The starting design is an 80-residue minibinder that lays its N-terminal loop and two of its helices against the bacterial XisI protein.

Target: MDKLEKYRQILVSIVRKHAQYKPSHGKIECLCVCDQESDNYLLMDTGWDKTGRVHAVVFHLRIIDGKICIEWDGTERGITTELLELGVEKDDIILGFIRPEYRQFTDFSVA

Starting design: QRLRLNSSGMTRPEQLAMQQFHIFLMFVRHLWPKIKKNPKLAKLYEIVLKIVKILIAKGEYDEAIKLMDEFEKEVVKELQ

Backbone model:
């Protein structure tokens, strides 16, 4: 299995794992949105709770030029920790929510 | 637990401010080992965080975004 396909399977597994942790209150659905044609992997919450309408991207992951870009990370533990535990190389992780010119000060790839 | 941004009922300026606030917190989280070791930056972070929360609560969204951006620039400047 090549590296790109390994990373795709890792991202699918992360989305599916997090979808199992439904909020205990309200009527919230956790939607797995995995598109391997565009390499976009999202978890979405949609529904209703005591605050009203819930419609949010929990996290959004992409594969760009063989690297995993984190576009949005709404998890408490952090997607970077999960990726490292699953064997993703640190140099293959981009913090997409940080300005490109600031990424050199993080522990991850600039591009 | 999940950090959730519920955009229902928010105006566009409010949505942008809340998105930038989340990004600001993530920026600090990933640079925290370096920020905490610099007393100037650690103290500035505490002040900026308090002021940003007040500005957002008052609906002064452009001011909140500007302050967060200025803090991030200051962190980068100090780490160079």
């Amino acid at each position: 299995m090549d590296k790109l396909e390994k990373y795709r399977q890792i991202l699918v597994s992360i989305v599916r794992k997090h979808a199992q942790y439904k909020p205990s209150h309200g009527k919230i659905e956790c939607l797995c949105v995995c598109d391997q044609e565009s390499d976009n992997y999202l978890l979405m919450d949609t529904g209703w709770d005591k605050t009203g309408r819930v419609h949010a991207v929990v996290f959004h992951l992409r594969i760009i030029d063989g690297k995993i870009c984190i576009e949005w990370d709404g998890t408490e533990r952090g997607i970077t920790t999960e990726l490292l535990e699953l064997g993703v190389e640190k140099d293959d992780i981009i913090l997409g929510f940080i300005r490109p010119e600031y990424r050199q000060f993080t522990d991850f790839s600039v591009a | 637990q999940r950090l959730r941004l519920n955009s229902s009922g928010m105006t566009r300026p409010e949505q942008l401010a809340m998105q930038q606030f989340h990004i600001f917190l993530m920026f600090v989280r990933h640079l925290w080992p370096k920020i905490k070791k610099n007393p100037k930056l650690a103290k500035l972070y505490e002040i900026v965080l308090k002021i940003v929360k007040i500005l957002i609560a008052k609906g002064e969204y452009d001011e909140a975004i500007k302050l967060m951006d200025e803090f991030e620039k200051e962190v980068v400047k100090e780490l160079q």

In the binder's loop, Gln1 and Leu3 form backbone hydrogen bonds with the target's Glu76 and Gly74, while Arg2 and Arg4 form salt bridges with its Asp45. The binder's first helix crosses the target's Trp72 and Phe97, and its third rests on the target's Tyr102 and Phe105.

Every structure and outcome here is computed, not measured in an experiment. Each trial mutates the working design, meaning the best one so far.

## Trial 1: Positions 1, 2, 27 and 29

With asparagine in place of Gln1, tyrosine in place of Arg2, alanine in place of Phe27 and lysine in place of Arg29, is the variant an upgrade or a downgrade? A large predicted downgrade, so the starting design stays.

The original residues hydrogen-bond to the target's backbone, pair with its Asp45 and cover its Tyr102. The variant cannot be placed reliably on the target, so there are no new contacts to compare. Disturbing several anchors at once may simply be too much.

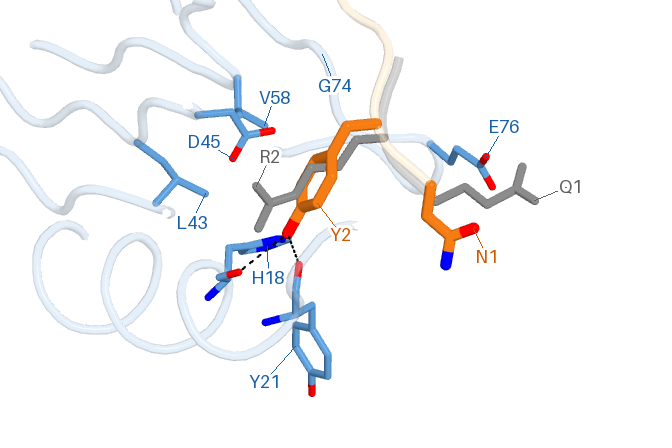
Tyrosine in place of Arg2 and asparagine in place of Gln1 near the target's His18, Tyr21, Asp45 and Glu76, with old side chains gray, new ones orange and target residues blue. Each close-up shows one of several predicted models, with close polar atoms joined by dashes; only those that persist from model to model count as bonds in the text.

## Trial 2: Positions 8 and 73

True or false: arginine in place of Ser8, with alanine in place of Lys73, would outperform the working design? False, the two are predicted to tie, and neither mutation is kept.

Position 8 shifts from the target's Arg53 to its Gly52, and the binder's Arg4 loses its salt bridge with target Asp45. Position 73 only grazes the target's Tyr102 as either residue, so it probably has little to lose.

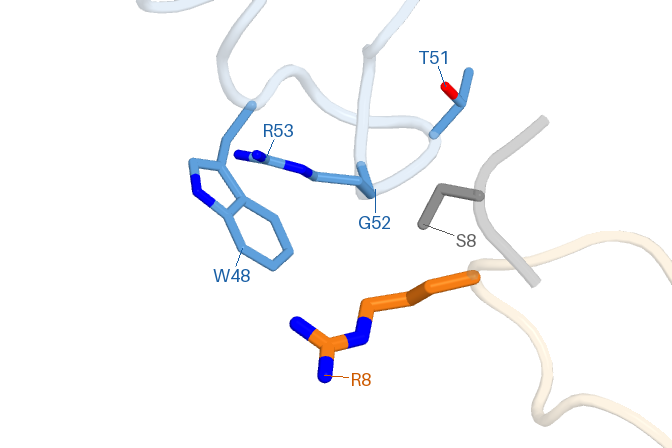
Arginine in place of Ser8 near the target's Gly52 and Arg53, with the old binder laid onto the new pose.

## Trial 3: Position 8

Does binding survive valine in place of Ser8 intact? Yes, and it is predicted to improve. Val8 joins the working design.

Serine rests against the target's Arg53, while valine reaches its His55 too. The binder's Asn6 trades a hydrogen bond to target Thr51 for one to the His55 backbone, and Arg4 gains contact with target Ala56 while losing a salt bridge with Asp49. A small branched side chain seems to settle the loop against this strand of the target.

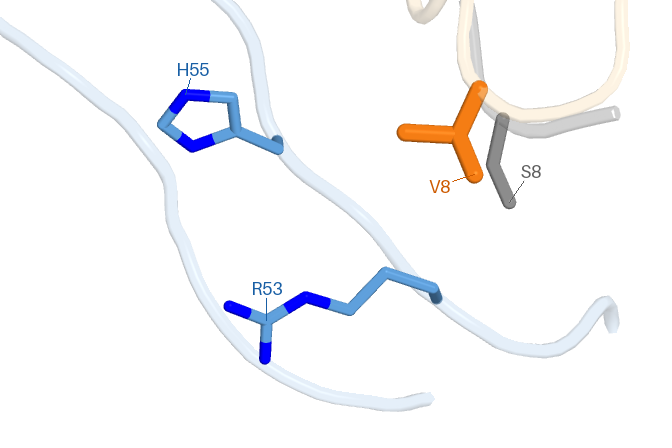
Valine in place of Ser8 beside the target's Arg53 and His55.

## Trial 4: Positions 1 and 11

Does glycine in place of Gln1, with serine in place of Thr11, hurt or help? It helps predicted binding, and both mutations are carried forward.

In the working design, Gln1 now only skims the target, whereas glycine restores the backbone hydrogen bond with target Glu76. That bond needs no side chain, and glycine's flexibility may ease it into place. Position 11 has no stable contact either way, but the two effects are not separated.

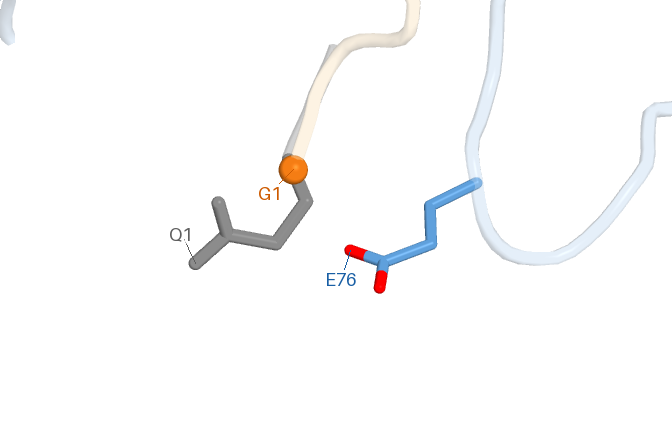
Glycine in place of Gln1 beside the target's Glu76.

## Trial 5: Positions 3, 23, 65 and 69

Should we expect a boost from phenylalanine in place of Leu3, asparagine in place of Ile23, valine in place of Ile65 and leucine in place of Asp69? No, expect a decline. The set is dropped.

Phe3 keeps the backbone bond with the target's Gly74 and reaches its Trp72. But polar Asn23 largely gives up isoleucine's packing against the target's Trp72 and Phe97, and Leu69 cannot replace the salt bridge with its Arg99. Either loss could matter, while position 65 stays off the interface.

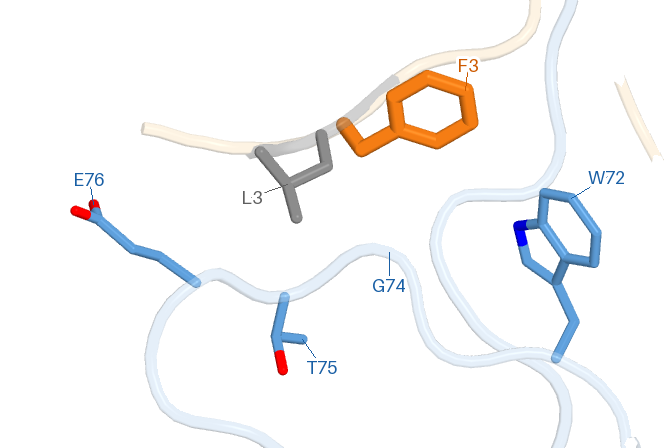
Phenylalanine in place of Leu3 near the target's Trp72, Gly74, Thr75 and Glu76.

## Trial 6: Position 30

Is tyrosine in place of His30 an upgrade or a downgrade? A downgrade in modelled binding, so histidine stays.

Both rings lie against the target's Thr80, Leu95 and Phe97, and tyrosine adds hydrogen bonds to its Asp73 and the backbone of its Ile79. Meanwhile, the binder's Leu3 slips off target Thr75 and Glu76, and Arg4 leaves target Val54. Accommodating the larger ring in this setting may cost the loop more than the new bonds return.

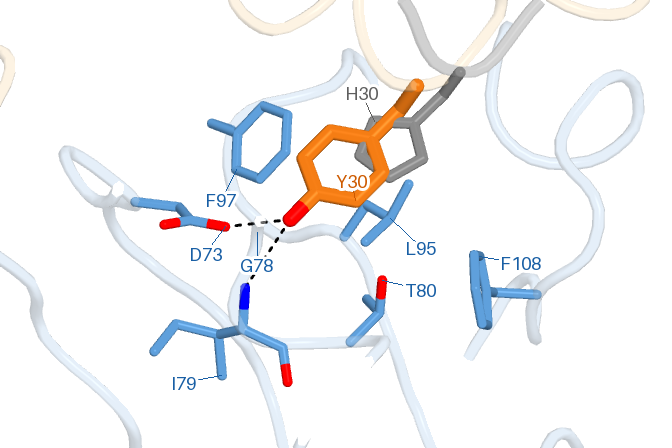
Tyrosine in place of His30 among the target's Asp73, Ile79, Thr80, Leu95 and Phe97.

## Trial 7: Positions 30 and 60

True or false: tyrosine in place of His30, with glutamine in place of Glu60, would outperform the working design? False, it is predicted to underperform and is set aside.

Tyr30 again adds bonds to the target's Asp73 and Ile79, and the binder's Leu3 again loses packing. The binder's His22 also loses its bond to the backbone of target Asp73. Position 60 has no lasting contact as either residue and offers no rescue.

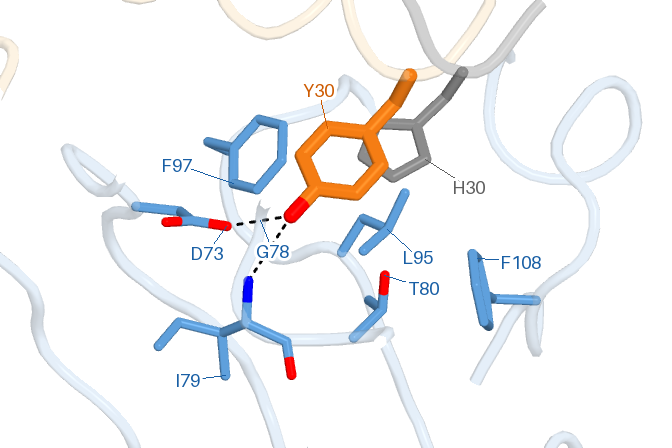
Tyrosine in place of His30 near the target's Asp73, Ile79 and Thr80.

## Trial 8: Positions 1 and 76

Does binding survive tyrosine in place of Gly1 and phenylalanine in place of Val76 intact? No, it is predicted to weaken sharply, and neither is kept.

Tyr1 loses glycine's backbone bond with the target's Glu76. Phe76 keeps valine's partners, the target's Tyr102 and Phe105, and adds its Glu101, but the binder's Gln80 comes off Phe105. Extra bulk at either site could be responsible.

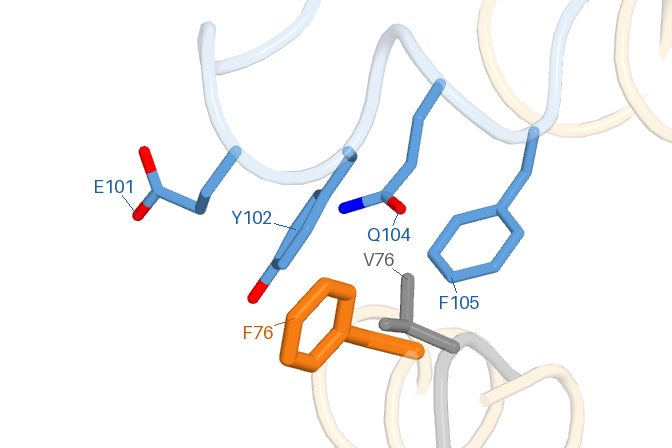
Phenylalanine in place of Val76 against the target's Glu101, Tyr102 and Phe105.

## Trial 9: Positions 1, 4, 27 and 79

Does it hurt or help to put serine in place of Gly1, tyrosine in place of Arg4, glutamine in place of Phe27 and methionine in place of Leu79? It hurts computed binding badly, so the working design stands.

Ser1 loses the backbone bond with target Glu76, and Tyr4 turns the salt bridge with target Asp45 into a hydrogen bond. Gln27 moves from the target's Tyr102 to its Ile98, ending a contact between aromatic rings, while Met79 stays on target Phe105. The blame cannot be assigned to any one mutation.

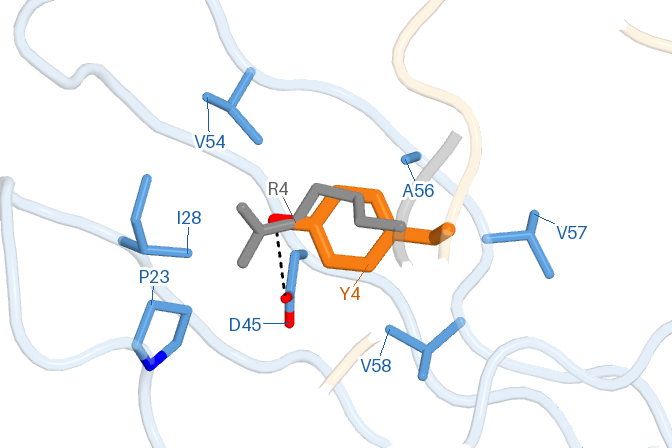
Tyrosine in place of Arg4 near the target's Asp45, Val54, Ala56 and Val58.

## Trial 10: Positions 4, 22, 26 and 31

Should we expect a boost from histidine in place of Arg4, valine in place of His22, tyrosine in place of Met26 and isoleucine in place of Leu31? No, expect a steep decline. None is retained.

His4 offers the target's Asp45 a hydrogen bond instead of a salt bridge. Val22 still meets target Trp72 but cannot make histidine's bond to the Asp73 backbone. Tyr26 gains a bond to that aspartate, though its bulk may strain the fit, and Ile31 keeps leucine's partners.

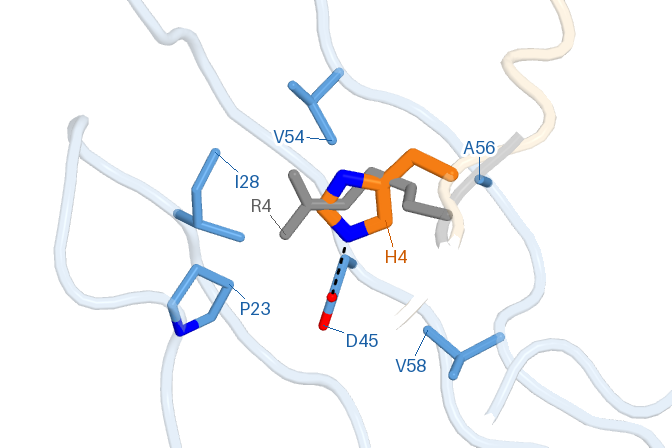
Histidine in place of Arg4 near the target's Asp45, Val54 and Ala56.

## Trial 11: Position 76

Is tyrosine in place of Val76 an upgrade or a downgrade? A large predicted downgrade, and valine stays.

Both residues sit against the target's Tyr102 and Phe105, and elsewhere the binder's Leu3 merely leaves target Thr75, so the contacts do little to explain the drop. Together with trial 8, it suggests that this spot suits a compact side chain better than a ring.

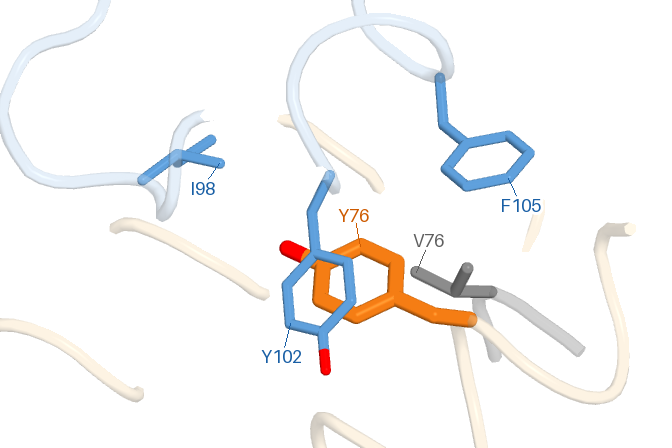
Tyrosine in place of Val76 beside the target's Ile98, Tyr102 and Phe105.

## Trial 12: Position 23

True or false: leucine in place of Ile23 would outperform the working design? False, its predicted binding is weaker, so isoleucine remains.

Isoleucine touches both Trp72 and Phe97 on the target, while leucine reaches only Trp72. The two are equal in size and similarly hydrophobic, so the position of the branch probably makes the difference.

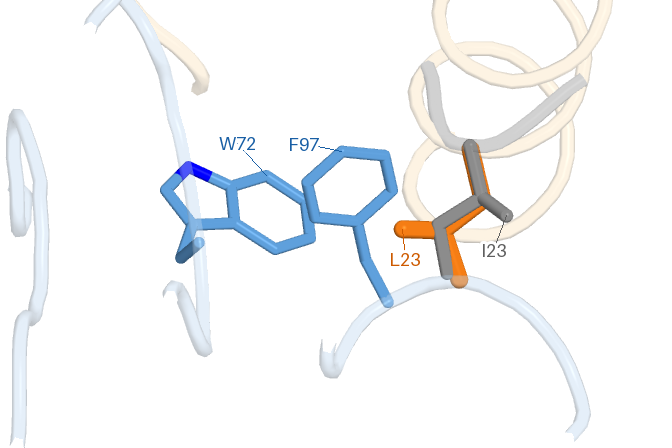
Leucine in place of Ile23 beside the target's Trp72 and Phe97.

## Trial 13: Positions 3, 19, 26 and 30

Does binding survive tyrosine in place of Leu3, isoleucine in place of Gln19, leucine in place of Met26 and tyrosine in place of His30? Yes, and it is predicted to improve. All four enter the working design.

Tyr3 preserves the backbone bond with target Gly74, and Ile19 gives target Trp72 a more hydrophobic neighbor. Leu26 stays on the target's Phe97 but leaves its Asp73. Tyr30 retains histidine's packing, adds target Phe108 and hydrogen-bonds to target Thr80, instead of Asp73 and Ile79 as in trials 6 and 7.

Tyr30 fares worse alone, so context matters. Perhaps the shorter Leu26 lets the ring settle differently, though no trial isolates that idea.

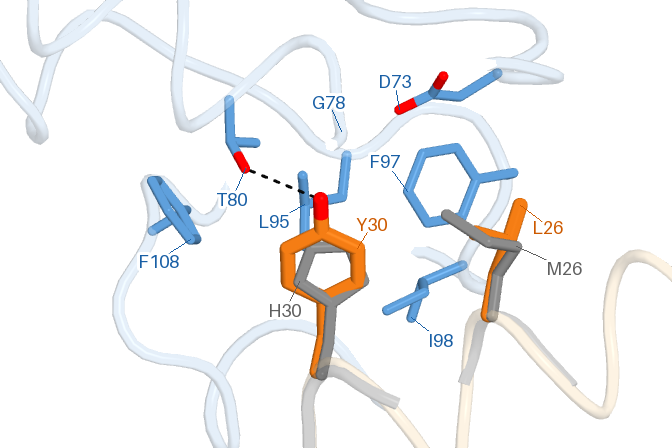
Tyrosine in place of His30 and leucine in place of Met26 near the target's Asp73, Thr80, Phe97 and Phe108.

## Trial 14: Position 4

Does isoleucine in place of Arg4 hurt or help? Neither: predicted binding is about the same, and arginine stays.

Arginine pairs with the target's Asp45 and lies along its Val54 and Ala56. Isoleucine exchanges all that for contact with target Val58. Hydrophobic packing can apparently stand in for the salt bridge, so losing that bridge is unlikely to explain trials 9 and 10 by itself.

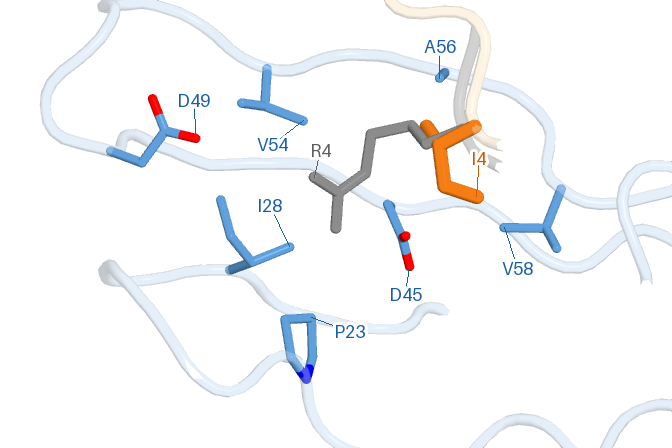
Isoleucine in place of Arg4 near the target's Asp45, Val54, Ala56 and Val58.

## Trial 15: Position 23

Should we expect arginine in place of Ile23 to boost binding? No, expect a large decline. The mutation is discarded.

Arginine leaves the target's Trp72 for its Phe97, gaining a backbone hydrogen bond but bringing a positive charge close to target Arg99. The binder's Leu5 and Ile19 also lose Trp72, and its His22 loses the bond to target Asp73. Charge repulsion and a disrupted hydrophobic cluster are both plausible causes.

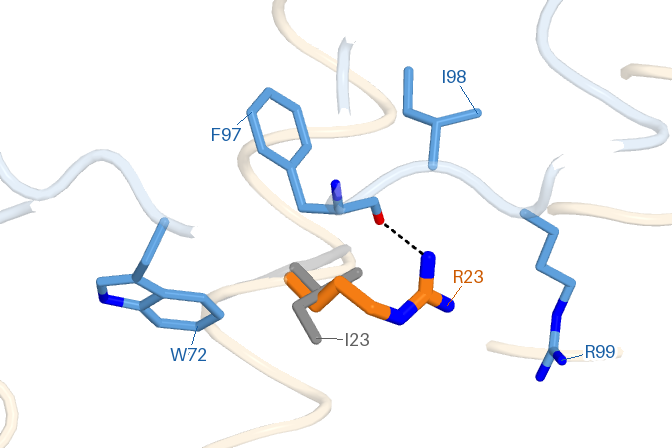
Arginine in place of Ile23 near the target's Trp72, Phe97 and Arg99.

## Trial 16: Positions 2, 6, 8 and 76

Is it an upgrade or a downgrade to put tyrosine in place of Arg2, glutamate in place of Asn6, histidine in place of Val8 and tryptophan in place of Val76? A severe predicted downgrade, so nothing carries forward.

Tyr2 forfeits the salt bridge with target Asp45, and Glu6 loses asparagine's bonds to the backbone of target Arg53 and His55. His8 moves from that Arg53 to the target's Thr51 and Gly52. Trp76 puts another large ring where tyrosine alone fares badly. Any of these could contribute.

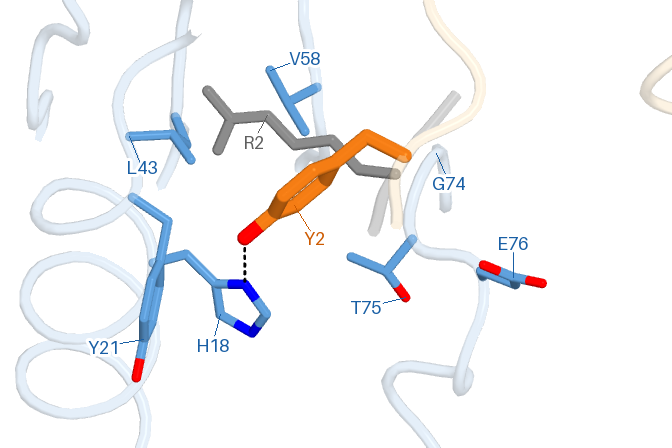
Tyrosine in place of Arg2 among the target's His18, Tyr21, Val58 and Thr75.

## Trial 17: Positions 27 and 30

True or false: valine in place of Phe27, with isoleucine in place of Tyr30, would outperform the working design? False, it is predicted to fall far short, and both rings stay.

Val27 touches the target's Ile98 instead of its Tyr102. Ile30 keeps target Leu95 and gains Thr106, but loses the target's Phe97 and Phe108 and the hydrogen bond to its Thr80. The smaller side chains seem unable to span this aromatic surface.

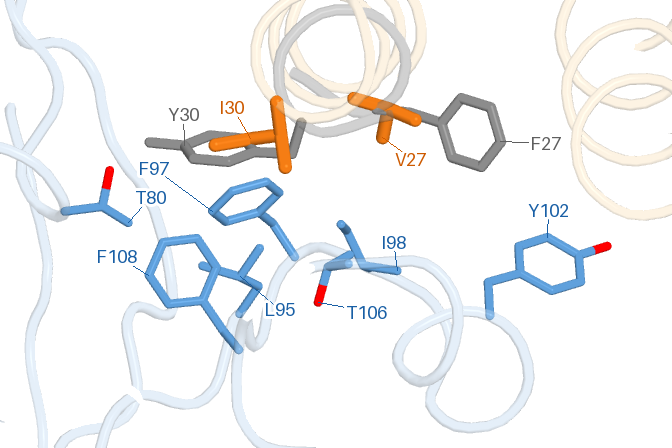
Isoleucine in place of Tyr30 and valine in place of Phe27 near the target's Thr80, Leu95, Phe97, Ile98 and Tyr102.

## What this target wants

The best design is the one from trial 13, with a confidently modelled interface and far better predicted binding than the start. It carries the new residues Gly1, Tyr3, Val8, Ser11, Ile19, Leu26 and Tyr30.

Final design: GRYRLNSVGMSRPEQLAMIQFHIFLLFVRYLWPKIKKNPKLAKLYEIVLKIVKILIAKGEYDEAIKLMDEFEKEVVKELQ

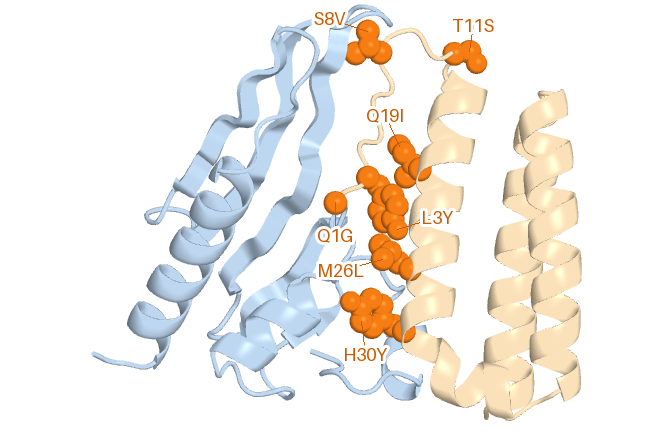
The final complex, with the target pale blue, the binder pale orange and the side chains that differ from the start as orange spheres.

The predictions favor a binder loop that holds the target's backbone through Gly1, Arg2, position 3 and Asn6, with Arg2 also pairing with target Asp45. A small branched valine at position 8 is the only gain traced to a single mutation. Position 4 accepts either arginine or isoleucine.

On the binder's first helix, they favor hydrophobic cover for the target's Trp72 and Phe97, most clearly isoleucine at 23, alongside Ile19, Leu26 and the hydrogen-bonding His22. Rings appear preferred at 27 and 30, although that evidence comes from combined mutations, and tyrosine at 30 comes out ahead only with its companions from trial 13. On the third helix, compact Val76 suits the target's Tyr102 and Phe105.

The predictions argue against a large ring at binder position 76, against a positive charge or even a shifted branch at 23, and against counting on a new hydrogen bond without checking what the rest of the interface gives up.